Target, a bacterial acyl-CoA thioester hydrolase: MGESRFPVYYEDTDLSGFVYHANYLKYFERAREQIIGISFLKSLWDQGVHFVVSECQLKYRFPAKHGDEIIVRTQVSYSQSPALYCQQIAYVNTGKQEQTVVEGQITLVTLNAKHKPIRLPESVIQAFQAH

Starting design, an 85-residue minibinder: RHSDVDRLAAQAAERGIEVDVEAILRRLGVTNFYDIDIDIKIKGDRAVIYFYDDSDGDGALLGSATLRRVDGRFELVRVKRADEN

Predicted structure:
Amino acid sequence: MGESRFPVYYEDTDLSGFVYHANYLKYFERAREQIIGISFLKSLWDQGVHFVVSECQLKYRFPAKHGDEIIVRTQVSYSQSPALYCQQIAYVNTGKQEQTVVEGQITLVTLNAKHKPIRLPESVIQAFQAH
Amino acid sequence: RHSDVDRLAAQAAERGIEVDVEAILRRLGVTNFYDIDIDIKIKGDRAVIYFYDDSDGDGALLGSATLRRVDGRFELVRVKRADEN
């Protein structure tokens, strides 16, 4: 399970003063890249391999606002399929406990240079398992 | 060189799935039964077999077969080609 932290800036919020709902997908993306490593992602690209998001489900539990720190915890699972399943949960600290903000289920698929789905490479599985 | 049909059928049978692998491959549009690998995902009463073409080394997805457990045995429900949708 990986943990990532992101401050909430004005640009992340909408007119309500809360984080715009779609921006949680950006926090989740950055969290995944922190776990696997940008250098590793570049090496995959050089081999003709990259990820796309094929599905996401988000449940919004509590709003985060300007000045909060978003804590993303990421758990990646594999189940003998071409997909990686990412459970990503965003939290904020209230001083005594963590408040769940968003629960996410993100599905990634590995593509080749022709943009066709491929078997999940063993190196990808190992890279996520090392964290 | 032997075709992969018997090997893949044996691999499925180790997981409790008895299916006609050759028939599935033909429904996937496959006519050459060499350099084919599978992954088998079982969750409860549902199983999915993913078929990959490993002839070029990248493991391109050919498609999948979905099965459901009926009266204690997995039965084929659907075959989906990777070039669909």

The site lies on the target's loops, at S79 to P82 and between N112 and R119. Every structure and binding outcome here is a prediction from computed interfaces, not a measurement.

At the start, D37 and D39 on the binder's first strand form salt bridges with target R119, while K41 hydrogen-bonds to target S79. On the second strand, Y50 rests against target S81 and P82, and Y52 against target R119. Binder D58 hydrogen-bonds to target N112, and binder G59 and L61 pair backbone to backbone with target R119 and P117, respectively. Each candidate is built on and compared with the reference, the best design so far. All mutations are in the binder.

The first candidate, D39->N, removes the charge from a first-strand residue paired with target R119. Binding is expected to increase, and this becomes the reference. N39 hydrogen-bonds to and lies against target Q80, binder Y52 bonds to the backbone of that glutamine, and binder Y50 trades target P82 for Q80. Binder D54 now pairs with target R119, so the amide probably helps by engaging Q80 while another acid serves the arginine.

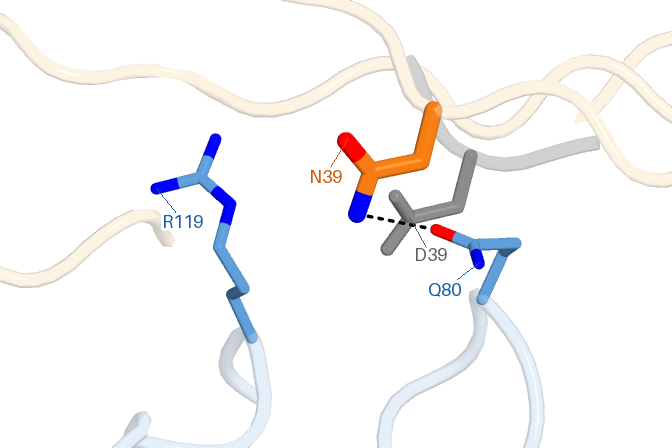
D39->N, with the old side chain in gray, the new one in orange and target Q80 and R119 in blue. In every panel, a dashed line is a polar contact in that particular model; only those that persist from model to model count as bonds in the text.

Y52->W enlarges the second-strand ring that bonds to the backbone of target Q80 and leans on target R119. The change is predicted to hurt binding badly and is dropped. No reliable pose emerges, so the new contacts are unknown. Tryptophan lacks the hydroxyl and may be too wide to fit between the target's loops.

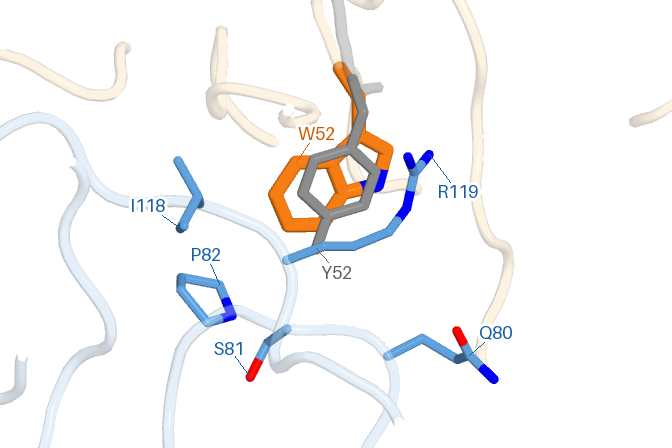
Y52->W beside target Q80, S81, P82, I118 and R119.

A60->F puts a large ring on the third strand, where alanine only grazes target P117 and I118. The variant is predicted to bind far worse, and the reference stands. It cannot be placed on the target with confidence. The ring may crowd the backbone pairing made by its binder neighbors G59 and L61.

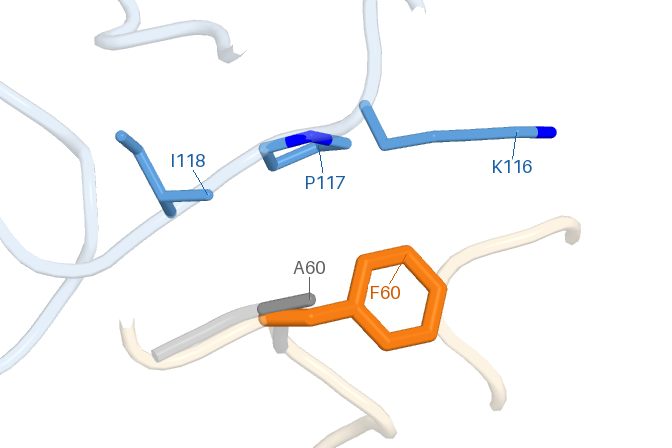
A60->F near target K116, P117 and I118.

D54->N neutralizes the loop residue that forms a salt bridge with target R119. Binding is expected to decrease, so D54 stays. The asparagine hardly reaches the arginine. Binder N39 gains a hydrogen bond to the backbone of target Q80, and binder K41 stops resting on target S79. Since asparagine has nearly the shape of aspartate, the missing charge is the likely cause.

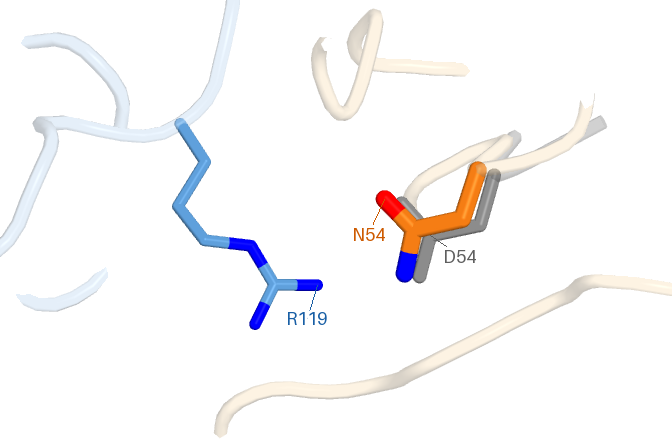
D54->N with target R119.

E75->R reverses a charge on the fourth strand, where the glutamate has no lasting contact with the target. The change is predicted to be about neutral for binding and is not kept. The arginine finds no steady partner either, which suggests that this position lies outside the interface.

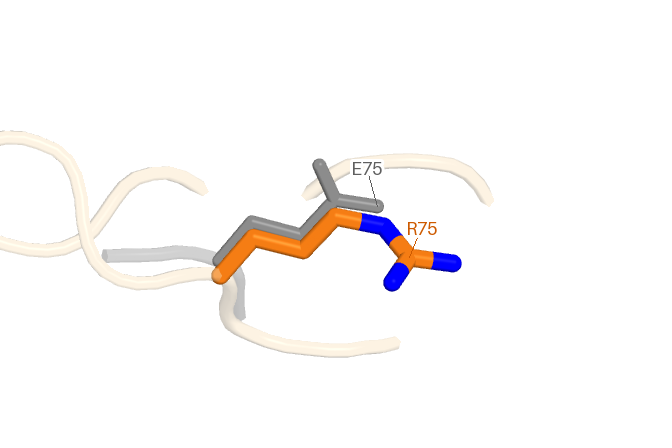
E75->R, with no target residue near enough to be drawn.

D58->Y replaces the loop aspartate that hydrogen-bonds to target N112 and sits against target I118. The modelled variant binds far worse and is set aside. Its position on the target is uncertain. A bulky ring probably cannot reproduce the short polar link to N112, and it may displace binder G59 next door.

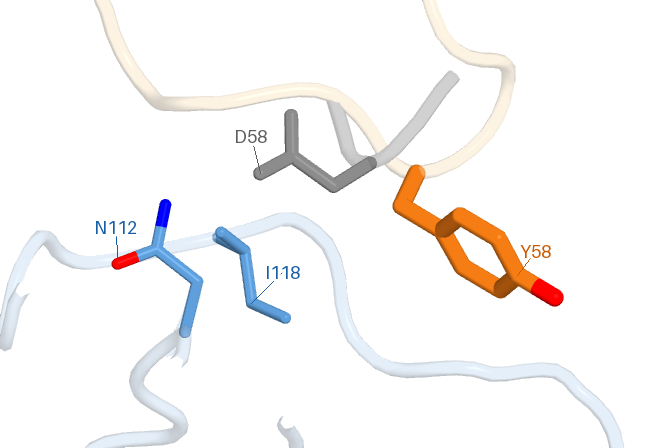
D58->Y laid onto the earlier design's pose, with target N112 and I118.

A60->E places a flexible acid where the third-strand alanine brushes target P117 and I118. Binding is expected to increase, and the reference becomes D39->N + A60->E. The glutamate hydrogen-bonds to target N112, forms a salt bridge with target K114 and lies along target K116. Binder Y52 also gains contact with target P82. Glutamate seems to have the reach and charge for this lysine-bearing loop, a combination that neither alanine nor phenylalanine offers.

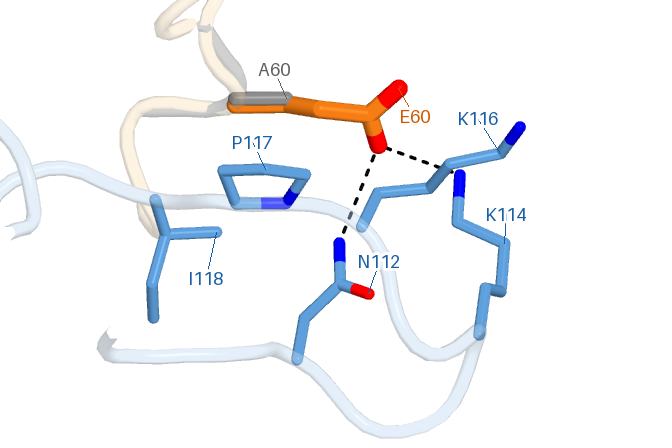
A60->E among target N112, K114, K116, P117 and I118.

L61->N makes a third-strand residue polar. The leucine nestles against target P82 and P117 and shares a backbone hydrogen bond with the latter. The change is predicted to hurt binding severely, so L61 stays. Asparagine keeps both interactions with target P117 but loses P82, while binder D37 gains a salt bridge with target R119. The proline rings probably need a hydrophobic partner that spans both.

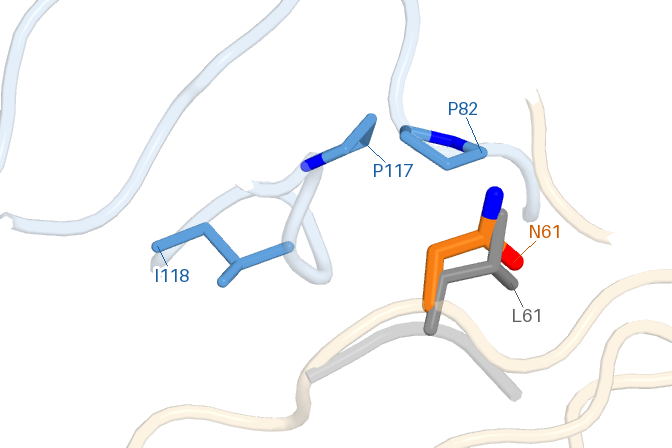
L61->N against target P82, P117 and I118.

D54->A cuts the loop's acidic partner for target R119 back to a methyl group. The variant is computed to bind far worse and is dropped. Alanine makes no stable target contact, and binder D58 comes away from target I118. Target R119 picks up a salt bridge from binder D37 and a hydrogen bond from binder N39, but these apparently cannot replace an acid at position 54.

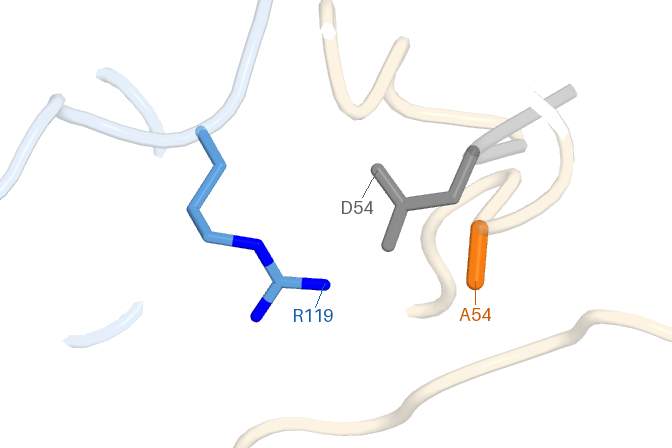
D54->A with target R119.

D58->P sets a rigid residue in the loop, where aspartate bonds to target N112 and touches target I118. Binding is expected to decrease, and the reference is unchanged. Proline still touches the isoleucine, and binder D37 pairs with target R119, but this position's bond to target N112 is gone. That loss is a plausible cause, perhaps along with strain in the loop.

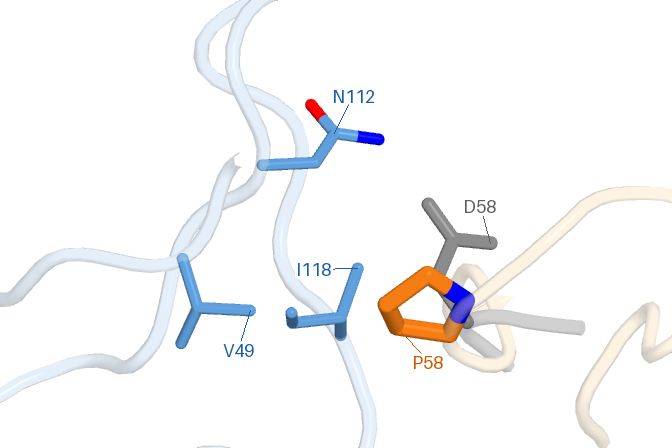
D58->P near target V49, N112 and I118.

K41->E reverses the charge of a first-strand residue that now rests on target Q80. The change is predicted to help binding, making the reference D39->N + K41->E + A60->E. Glutamate rests on the same glutamine, so the contacts do not explain the gain. One possibility is longer-range attraction to a site that carries the positive K114, K116 and R119.

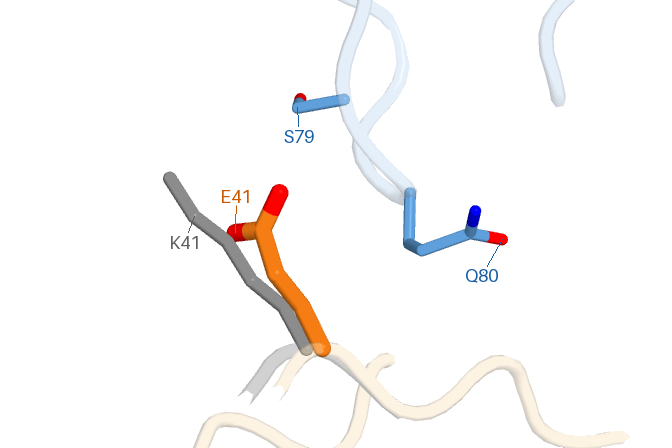
K41->E beside target S79 and Q80.

Y50->L swaps the second-strand ring lying on target Q80 and S81 for a branched aliphatic side chain. The variant is predicted to bind far worse, and Y50 stays. Leucine touches the same residues, and binder N39 and E41 both gain hydrogen bonds to the backbone of target Q80. These contacts leave the drop unexplained, though a flat ring may cover the loop better.

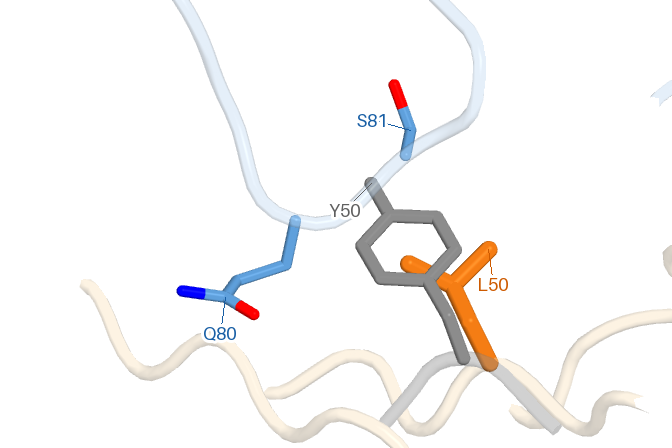
Y50->L over target Q80 and S81.

N39->L exchanges the first-strand amide that touches and hydrogen-bonds to target Q80 for a nonpolar group of similar size. Binding is expected to stay about level, and the reference keeps N39. Leucine loses the hydrogen bond but lies against both target Q80 and R119, while binder E41 reaches target S79. The added packing may offset the lost bond.

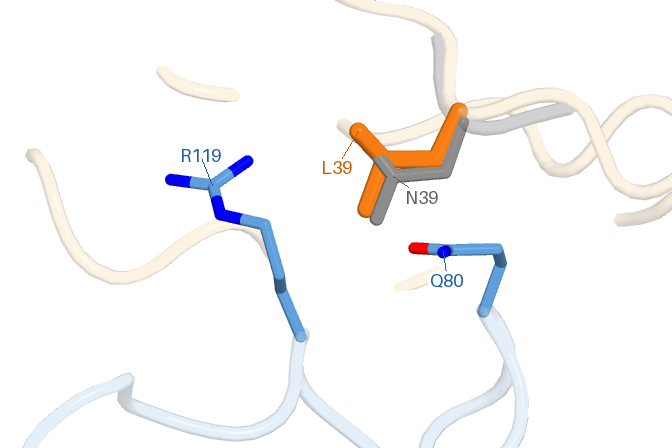
N39->L with target Q80 and R119.

Y50->H puts a smaller, more polar ring where tyrosine covers target Q80 and S81. The change is predicted to hurt binding greatly and is not kept. Histidine still touches both residues and adds a hydrogen bond to the backbone of target Q80, so the contacts again give no clear cause. Aromatic character alone seems insufficient, and the size of tyrosine may matter.

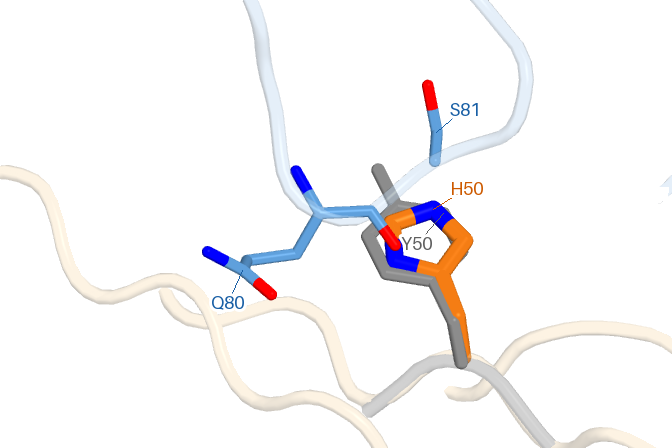
Y50->H next to target Q80 and S81.

Y50->T replaces the same tyrosine, on target Q80 and S81, with a short side chain bearing a hydroxyl. The modelled variant binds far worse and is dropped. Threonine hydrogen-bonds to the backbone of target Q80 but no longer packs against either residue. Together with leucine and histidine, it suggests that this position needs a broad surface more than an extra hydrogen bond.

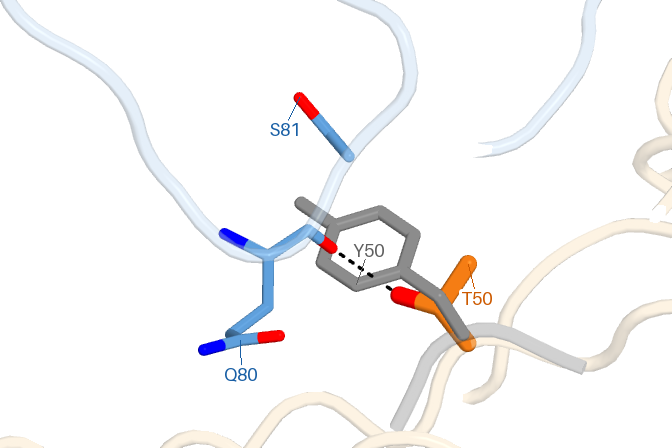
Y50->T facing target Q80 and S81.

E60->W installs a large aromatic in place of the third-strand glutamate that engages target N112, K114 and K116. Binding is expected to fall steeply, so E60 stays. Tryptophan retains only the contact with target K116, and binder Y52 loses target P82. The lost salt bridge and hydrogen bond probably matter, and the phenylalanine result suggests that bulk is also a liability here.

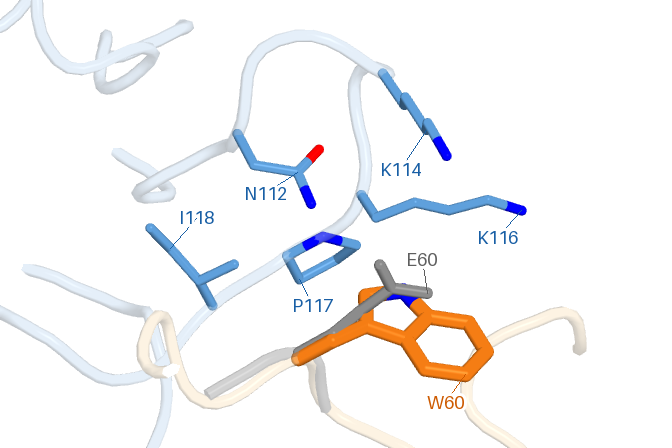
E60->W among target N112, K114, K116, P117 and I118.

E41->R returns a positive charge to the first-strand position resting on target Q80. The change is predicted to hurt binding, and E41 is retained. Arginine touches both target S79 and Q80, and binder N39 gains a bond to the backbone of the latter, so lost contact is not the explanation. With both lysine and arginine ranking below glutamate, a preference for negative charge is the likelier reason.

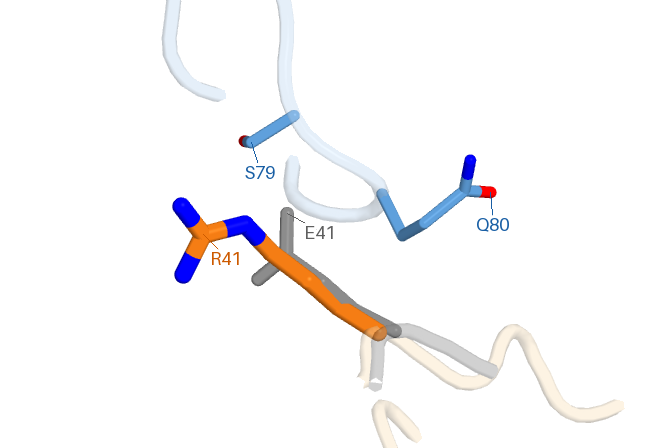
E41->R beside target S79 and Q80.

The best design of the series is D39->N + K41->E + A60->E. It is predicted to bind far better than the start, and its interface is modelled with confidence.

Final sequence: RHSDVDRLAAQAAERGIEVDVEAILRRLGVTNFYDIDINIEIKGDRAVIYFYDDSDGDGELLGSATLRRVDGRFELVRVKRADEN

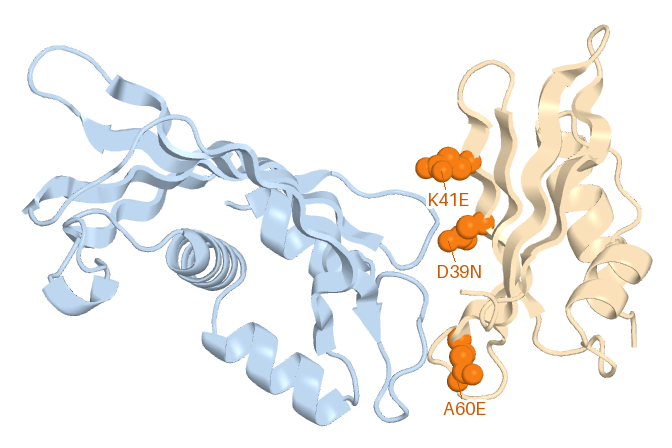
The whole final complex, with the target in pale blue, the binder in pale orange and the side chains that differ from the start as orange spheres.

Against this target, the predictions favor a binder that meets the positively charged loop with well-placed acids: D54 for target R119, D58 for target N112, and E60 for target N112 and K114. Binder position 41 also does better acidic than basic. Binder position 39 instead suits a neutral side chain against target Q80, with asparagine and leucine about equal, while a charge reversal at binder position 75 makes little difference.

The predictions also favor keeping the binder's tyrosines at 50 and 52 against target Q80 to P82, its hydrophobic L61 across target P82 and P117, and the backbone pairing of G59 and L61. On the binder, they argue against large aromatics at 58 or 60, proline at 58, tryptophan at 52, smaller residues at 50, a polar residue such as asparagine at 61, and loss of the charge at 54.